# Editing an antibody Fv against a DUF3892 protein

The target is a DUF3892 domain-containing protein from Blastochloris viridis.

Target sequence, whose residues take no prefix: MAEYQVTHIRLSNGTTHQHITQLAIGGQWYTRQQVVDFIRSGHSFYTQVYGGSKTYLKVVDATPPYVQTFANNTPTDNLLSLPKAA

Starting Fv, with heavy (H:) and light (L:) chains each numbered sequentially: VH: QVQLQQPGAELVMPGASVKLSCKASGYSFTNSTSHWVKQRPGEGLEWIGEIVTMFDDINDNQKFKGKATLTVDKSSSTAYMQLSSLTSEDSAVYYCARLGFSEDDDYSMYYWGQGTSVTVSS VL: DIQMTQSPSSLSASLGGKVTITCKASQDIEGHVAWYQHKPGKGPRLLIHYPSLRHPGIPSRFSGSGSGRDYSFSISNLEPVDIATYYCLQRRKQMTFGAGTKLELK

The predicted pose of the binder on its target:
Amino acid sequence: MAEYQVTHIRLSNGTTHQHITQLAIGGQWYTRQQVVDFIRSGHSFYTQVYGGSKTYLKVVDATPPYVQTFANNTPTDNLLSLPKAA
Amino acid sequence: QVQLQQPGAELVMPGASVKLSCKASGYSFTNSTSHWVKQRPGEGLEWIGEIVTMFDDINDNQKFKGKATLTVDKSSSTAYMQLSSLTSEDSAVYYCARLGFSEDDDYSMYYWGQGTSVTVSS
Amino acid sequence: DIQMTQSPSSLSASLGGKVTITCKASQDIEGHVAWYQHKPGKGPRLLIHYPSLRHPGIPSRFSGSGSGRDYSFSISNLEPVDIATYYCLQRRKQMTFGAGTKLELK
């Protein structure tokens, strides 16, 4: 399966992973639910600092479900640290 | 109502090529994935490959490299699979399937065609 | 390639009963399993995926569970319309179907 880089995020009125409403991939914006559905269907998304390692997104099963990056089964803030758009 | 339309049957000569179609209606094709699945008589299902139209990407089963070529025509909402150098081993039912996003519903749905029966005559 | 070992290859069960089908992946697939029903002359029908989410319109008598390499699918309160062949599918890498389970009623 191909892997897709997330480059930017949009947040609702909050600062946690649960407040991420949209993710930018390939210059296009996708909703959190679209990305969740794509991950659940077997596709991979990652964040990558220039010259660094890929850190992959996983679905966190909440209501509603959301996404967060993980390394070695430990949640990370790589996704939340991406550039934010209005 | 989402519908995936596939031709019912194709009769083809050995060594020829055939291009199978899978036309979607009632769904946004650009925000979807298209899959192809093979089933020979009396056998199980076998995944051929996928086009991720959302990201313009193709994921092929390596077993079908050189046999199957996947394409899409976004303007007609039609996915295509071309099978080349046909032999009797290619006689099978070929299903298309899609993970699609409805503009009326905020969720993803998997849809399947009824299959195209390809017979490679001797 | 990730192999999916589906068991059993066939089942006989009574109306109103319960059956369970299992799939074991050759490596961790992180819940990326799907379960399909296939009847002759029709396209396959998605029932359950990821590993326990019912597809819209699927009755609650269908269920799924599992993690890592080990996944299960169950049908309770069996009805005549459930006569079919059932397949697991892994979608983590290079999508692979199990060999199928043919369900018959006694």

Every structure and every effect on binding here is computed rather than measured.

## Step 1: H:F55P and L:Y50F

H:F55P puts proline into CDR-H2, and L:Y50F removes a hydroxyl from CDR-L2. The starting design has no reliable placement on the target, so neither old residue has contacts to describe.

Following these edits, the complex is predicted to be less stable, and the starting design stays. The variant cannot be placed reliably either, so contacts offer no explanation.

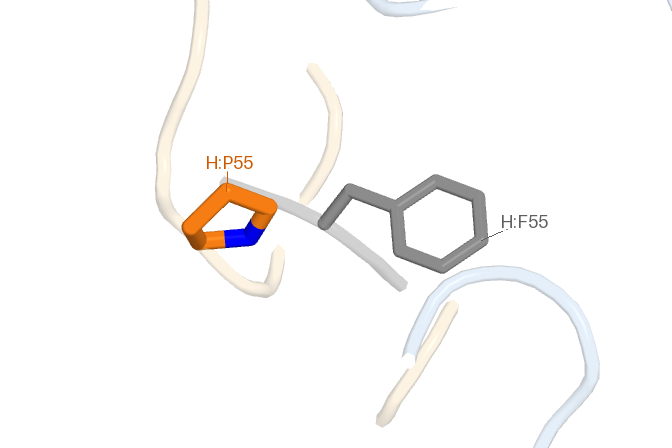
H:F55P, with the old binder laid onto the new pose; close-ups show old side chains in gray, new ones in orange and target residues in blue, though none is near enough to draw here. The close-ups each come from a single predicted structure, whose polar contacts are dashed; the text goes by what most predictions agree on, which may be fewer bonds.

## Step 2: H:L99F

H:L99F swaps a CDR-H3 leucine, whose contacts are unknown, for a larger aromatic side chain.

Per the model, the edit probably enhances recognition of the target, and this becomes the best design so far. The Fv now has a defined position, with H:F99 against D37, F38 and S41 on a target helix. A broad, flat ring likely covers this surface better than leucine does, helping the binder settle.

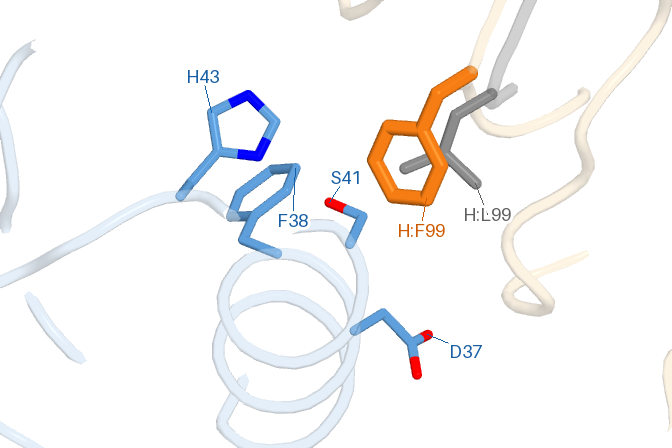
H:L99F beside target residues D37, F38, S41 and H43.

## Step 3: H:F99Y and H:F101Y

Each edit adds a hydroxyl to a CDR-H3 ring. H:F99 rests on D37, F38 and S41, and H:F101 on Q34, D37 and F38.

Once the tyrosines are introduced, the modelled interaction weakens, and both are dropped. The binder's position becomes uncertain again. Burying a hydroxyl without a hydrogen-bond partner is costly, which may be the trouble near F38, though either edit could be responsible.

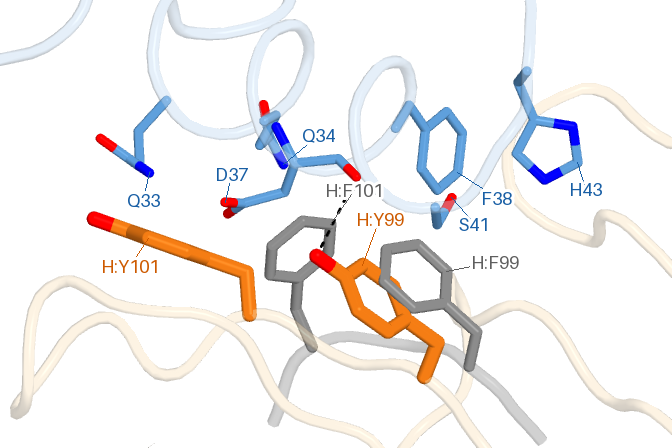
H:F99Y and H:F101Y with target residues including Q34, D37, F38 and S41.

## Step 4: L:L53F and L:M95R

L:L53 in CDR-L2 lies against R40 and becomes phenylalanine. L:M95 in CDR-L3 has no consistent contact with the target and becomes arginine.

Following the pair, the predicted complex is more stable, and both edits carry forward. L:F53 stays on R40, while L:R95 grazes S41 and G42. Nearby, framework residue L:H49 now leans on R40 and hydrogen-bonds to its backbone. L:Y50 gains contact with I39, while L:H32 loses both its packing there and its bond to the I39 backbone.

Aromatic rings pair well with arginine's flat, charged end, so a better fit around R40 is a plausible reason. The contributions of the two edits cannot be separated, however.

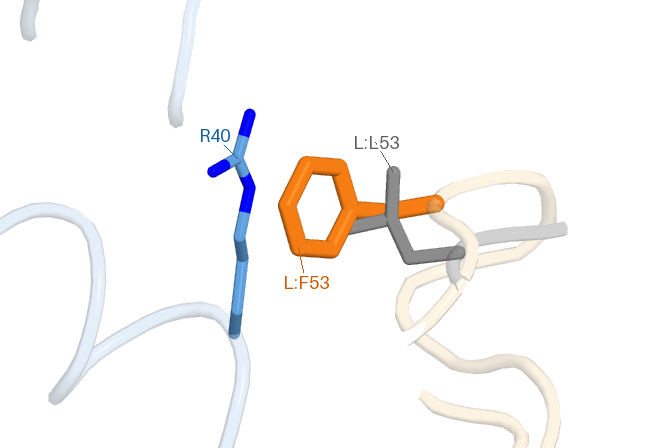
L:L53F next to target residue R40.

## Step 5: H:F55E and L:R91H

H:F55, which nestles among Y4, I25 and F45, becomes glutamate. L:R91 in CDR-L3, which hydrogen-bonds to the backbone of R40 and S41 and lies against S41 and G42, becomes histidine.

Per the model, these edits probably impair recognition severely, and neither is kept. No dependable binding position remains. Pushing a charge into a hydrophobic patch is a likely cost, though the histidine may contribute too.

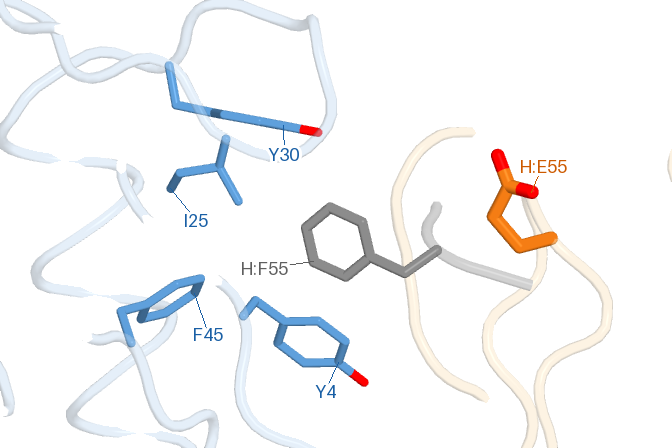
H:F55E, with the variant laid onto the earlier design's pose, near target residues Y4, I25, Y30 and F45.

## Step 6: H:N59Y and L:F53W

Both edits add aromatic bulk. H:N59 in CDR-H2 only brushes A2, and L:F53 sits on R40.

Once they are introduced, the interaction is expected to weaken, so the step 4 design stays. H:Y59 presses on A2 and hydrogen-bonds to Y4, and L:W53 remains on R40. H:E50 replaces H:T33 as the hydrogen-bond partner of H43, H:M54 reaches Y30, and H:Y107 reaches Q33. However, H:F55 loses F45 and H:F99 loses H43. The larger rings may shift the binder, adding contacts at the rim at the expense of the central fit.

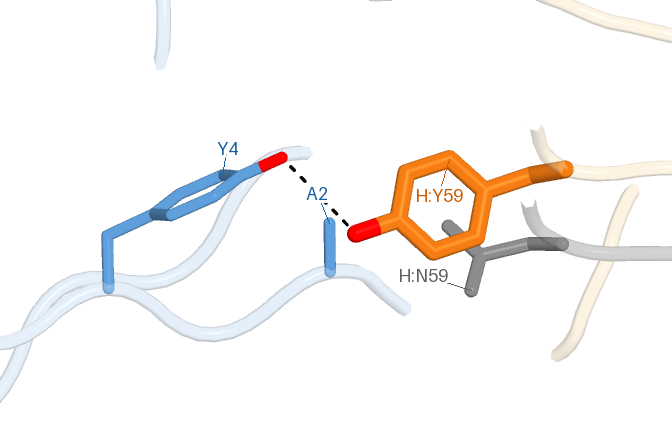
H:N59Y with target residues A2 and Y4.

## Step 7: H:V52E and L:R91L

H:V52 in CDR-H2, in faint contact with Y4 and H43, becomes glutamate. L:R91 becomes leucine, whose side chain cannot reproduce its hydrogen bonds to the R40 and S41 backbone.

Following these edits, the computed complex is far less stable, and both are discarded. The Fv no longer settles in a clear position. A carboxylate may be hard to accommodate so near the target's aromatic patch, or leucine may suit the polar backbone poorly; this step cannot tell which.

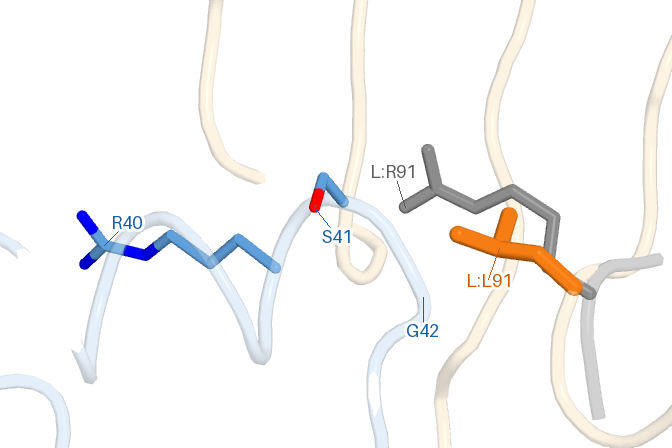
L:R91L, with the variant laid onto the earlier design's pose, near target residues R40, S41 and G42.

## Step 8: L:F53I

L:F53I replaces the ring lying on R40 with a branched aliphatic side chain.

Per the model, the edit probably impairs recognition, so phenylalanine stays. L:I53 still touches R40, and H:M54 picks up Y30. But the hydrogen bonds from L:H49 to the R40 backbone and from H:S108 to D37 disappear, as does the contact of H:F99 with H43. As a lone edit, this shows a preference for phenylalanine over isoleucine, perhaps because the ring holds its neighbours in register along the helix.

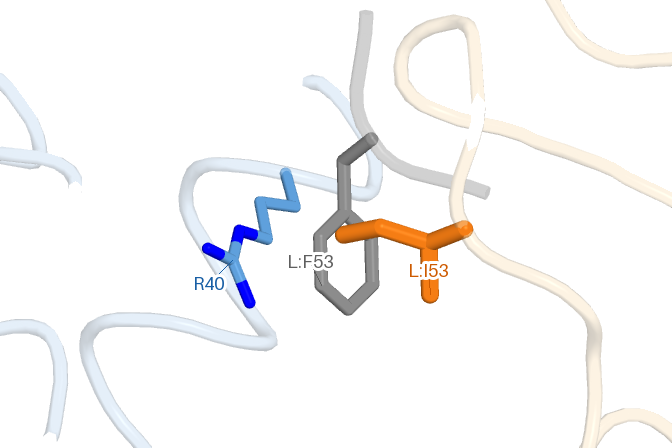
L:F53I beside target residue R40.

## Step 9: H:M54A and H:F55M

H:M54, which rests on F38, shrinks to alanine. H:F55, set against Y4, I25 and F45, becomes a flexible methionine.

Once both are introduced, the predicted interaction weakens sharply, and neither carries forward. H:A54 keeps F38 and forms a backbone hydrogen bond to Y30. H:M55 touches Y4, I25, Y30, F38 and F45, while H:F99 loses H43. These contacts do not explain so large a drop. Possibly the smaller side chains reach the patch without filling it well.

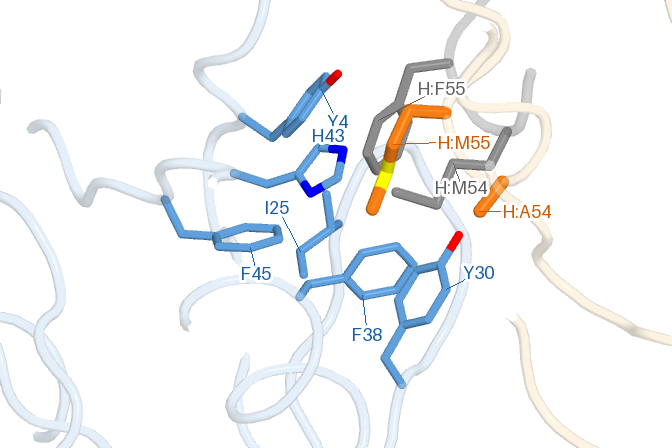
H:F55M and H:M54A among target residues Y4, I25, Y30, F38, H43 and F45.

## Step 10: H:T33L and H:N59Y

H:T33 in CDR-H1 hydrogen-bonds to H43 and becomes leucine. H:N59, just within reach of A2, again becomes tyrosine.

Following the two edits, the modelled complex is less stable, and the best design so far is unchanged. H:L33 lies on F38, while H:Y59 meets M1 and A2 and hydrogen-bonds to Y4. H:E50 takes over the bond to H43, and H:F99 loses S41 and H43. Both variants carrying H:Y59 thus disturb H:F99, which may explain the losses, although the tyrosine is not tested alone.

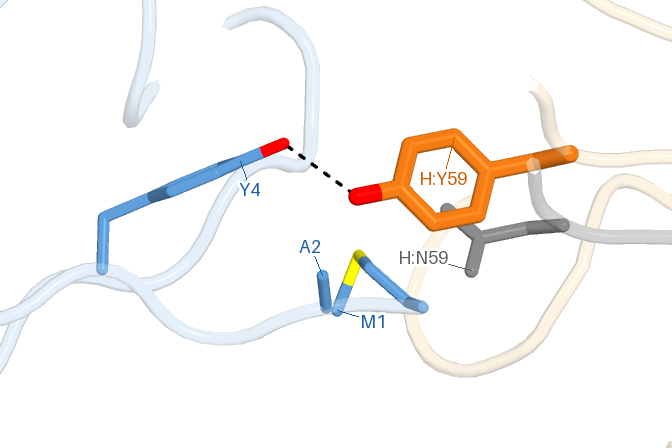
H:N59Y with target residues M1, A2 and Y4.

## Step 11: H:F55W and L:Y50W

Two rings grow into tryptophans. H:F55 contacts Y4, I25 and F45, while L:Y50 lies across I39, R40 and V59 and hydrogen-bonds to the V59 backbone.

Per the model, the pair probably impairs recognition greatly, and it is set aside. The binder's placement is too uncertain to read contacts from. Tryptophan may be too bulky at either site, and it lacks the tyrosine hydroxyl that presumably bonds to V59.

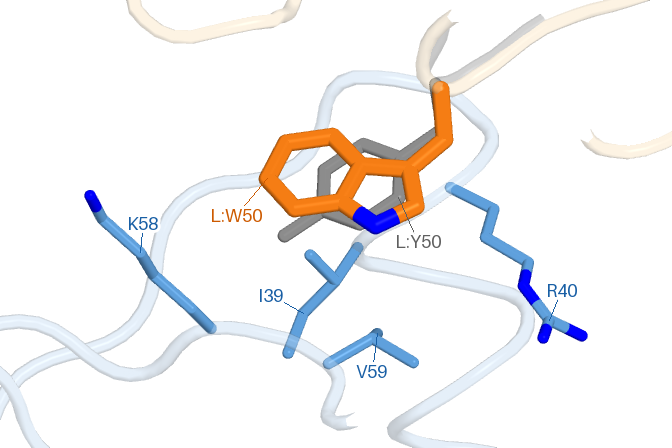
L:Y50W, with the variant laid onto the earlier design's pose, near target residues I39, R40, K58 and V59.

## Step 12: H:F55L

H:F55L keeps a hydrophobic side chain facing Y4, I25 and F45 but removes the ring.

Once leucine is introduced, the computed interaction weakens drastically, and H:F55 stays. This edit alone is enough to cost the binder its defined position. Hydrophobicity is apparently insufficient here: the patch seems to need phenylalanine's size and flat shape, consistent with the losses in every other variant at this position.

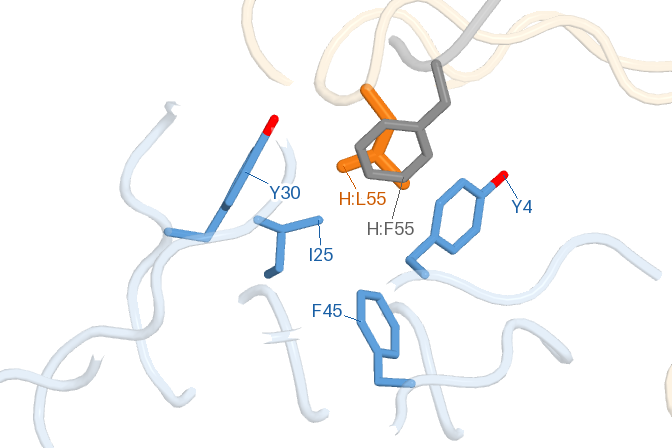
H:F55L with target residues Y4, I25, Y30 and F45.

## Step 13: H:F101L and L:R91S

H:F101, resting on Q34, D37 and F38, becomes leucine. L:R91, hydrogen-bonded to the R40 and S41 backbone, becomes serine.

Following these edits, the complex is predicted to be more stable, making this the best design so far. H:L101 keeps Q34 and F38 and trades D37 for Y30, while L:S91 only skims M1 and G42. H:T33 gives up its bond to H43 and settles on F38. H:F99 also leaves H43, which H:E50 now touches and hydrogen-bonds.

The smaller side chains may let the heavy chain sit better around F38, though neither edit can take sole credit. The bonds made by L:R91 prove dispensable here, which casts more suspicion on the glutamates in steps 5 and 7.

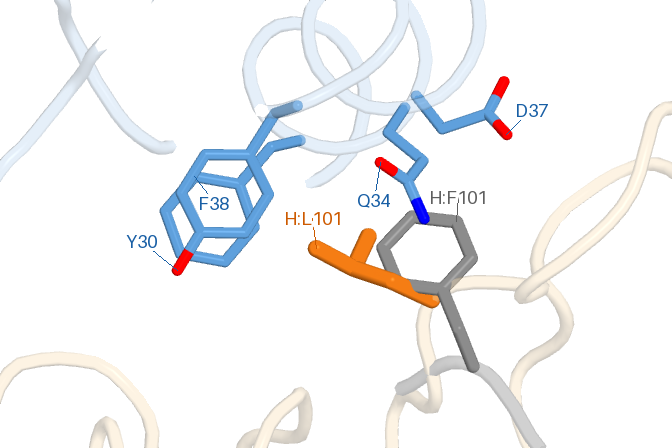
H:F101L with target residues Y30, Q34, D37 and F38.

## Step 14: H:S102G

H:S102G removes the side chain of a CDR-H3 serine whose backbone hydrogen-bonds to Q34.

Per the model, the edit probably leaves recognition about intact, and with no clear gain, serine stays. H:G102 makes the same backbone bond, suggesting that the serine side chain adds little.

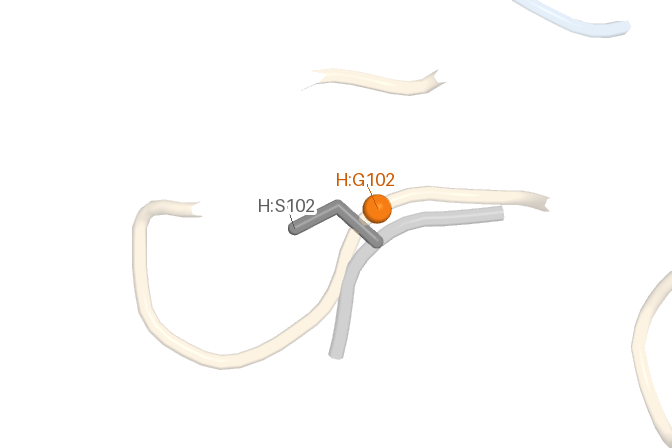
H:S102G, with no target residue near enough to draw.

## Step 15: H:D57E and H:S102Y

H:D57 in CDR-H2, which touches and hydrogen-bonds to Y4, lengthens to glutamate. H:S102, bonded through its backbone to Q34, becomes tyrosine.

Once these edits are introduced, the interaction is expected to weaken greatly, and both are dropped. H:E57 keeps its hold on Y4 and adds A2, but H:Y102 loses the backbone bond and merely brushes Q34. H:E50 lets go of H43, and H:T33 moves from F38 to H43. The bulky tyrosine may displace its loop, although the longer acid could also shift CDR-H2.

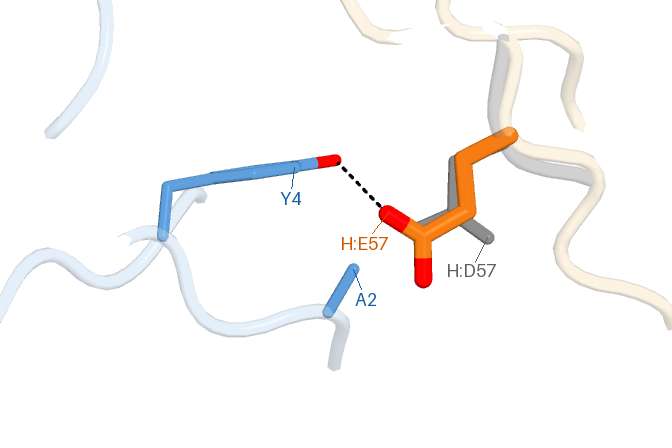
H:D57E beside target residues A2 and Y4.

## Step 16: H:E50P and L:S91D

H:E50 in CDR-H2, which lies against H43 and hydrogen-bonds to it, becomes proline. L:S91, lightly touching M1 and G42, becomes aspartate.

Following the pair, the modelled complex is much less stable, and neither edit is kept. No trustworthy placement emerges. Proline cannot supply the bond to H43 and may distort the binder's backbone, while aspartate may sit poorly near the backbone carbonyls at the end of the target helix. Either could account for the loss.

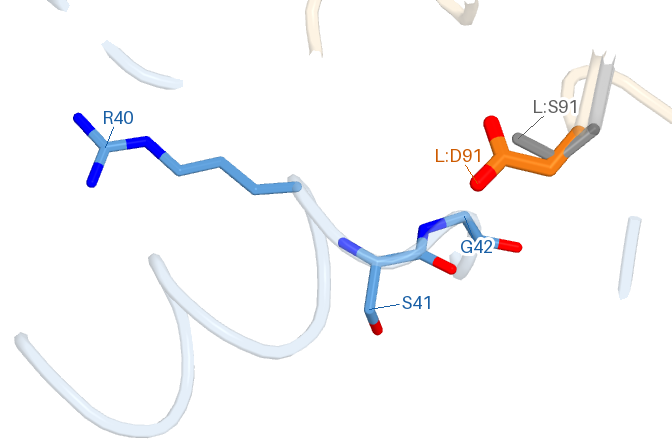
L:S91D, with the variant laid onto the earlier design's pose, near target residues R40, S41 and G42.

## The final design: H:L99F, H:F101L, L:L53F, L:R91S and L:M95R

The best design overall comes from step 13 and includes the edits from steps 2 and 4. It is predicted to bind far better than the start, with moderate confidence in the modelled interface.

Final sequence: VH: QVQLQQPGAELVMPGASVKLSCKASGYSFTNSTSHWVKQRPGEGLEWIGEIVTMFDDINDNQKFKGKATLTVDKSSSTAYMQLSSLTSEDSAVYYCARFGLSEDDDYSMYYWGQGTSVTVSS VL: DIQMTQSPSSLSASLGGKVTITCKASQDIEGHVAWYQHKPGKGPRLLIHYPSFRHPGIPSRFSGSGSGRDYSFSISNLEPVDIATYYCLQSRKQRTFGAGTKLELK

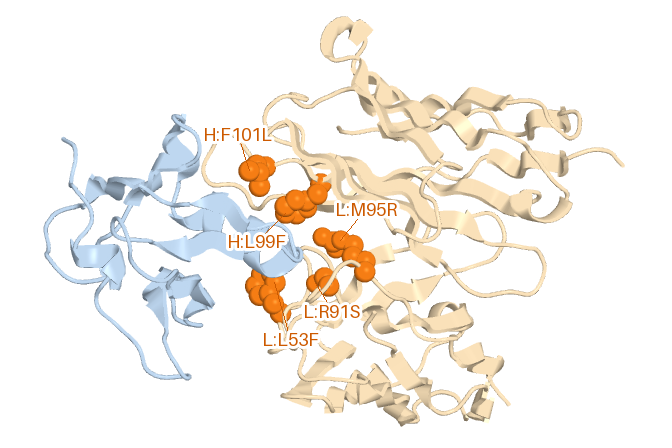
The whole final complex, with the target in pale blue, the binder in pale orange and the side chains that differ from the start as orange spheres.

## What this target wants from a binder

The predictions favor closely fitted nonpolar side chains over F38 and the neighbouring Y4, I25, Y30 and F45. The clearest evidence, from single edits, supports phenylalanine at H:55 and H:99. H:T33, H:V52, H:M54 and H:L101 complete the cover around F38.

Near R40, they favor the aromatic L:F53, with L:Y50, L:H49, L:R95 and H:Y110 hydrogen-bonding to the target backbone at V59, R40 or S41. Other polar partners border the nonpolar patch: H:E50 for H43, H:D57 for Y4 and H:S108 for D37. A small residue at H:102 preserves the backbone bond to Q34, and serine is accommodated at L:91.

The predictions argue most firmly against replacing H:F55, and also against isoleucine at L:53. Paired edits suggest, less certainly, avoiding new acids at H:52 or L:91, proline at H:50, tyrosine at H:59, H:99, H:101 or H:102, and tryptophan at L:50 or L:53. Several variants gain contacts and still fare worse, so the predictions favor preserving the central fit over reaching for more of the target.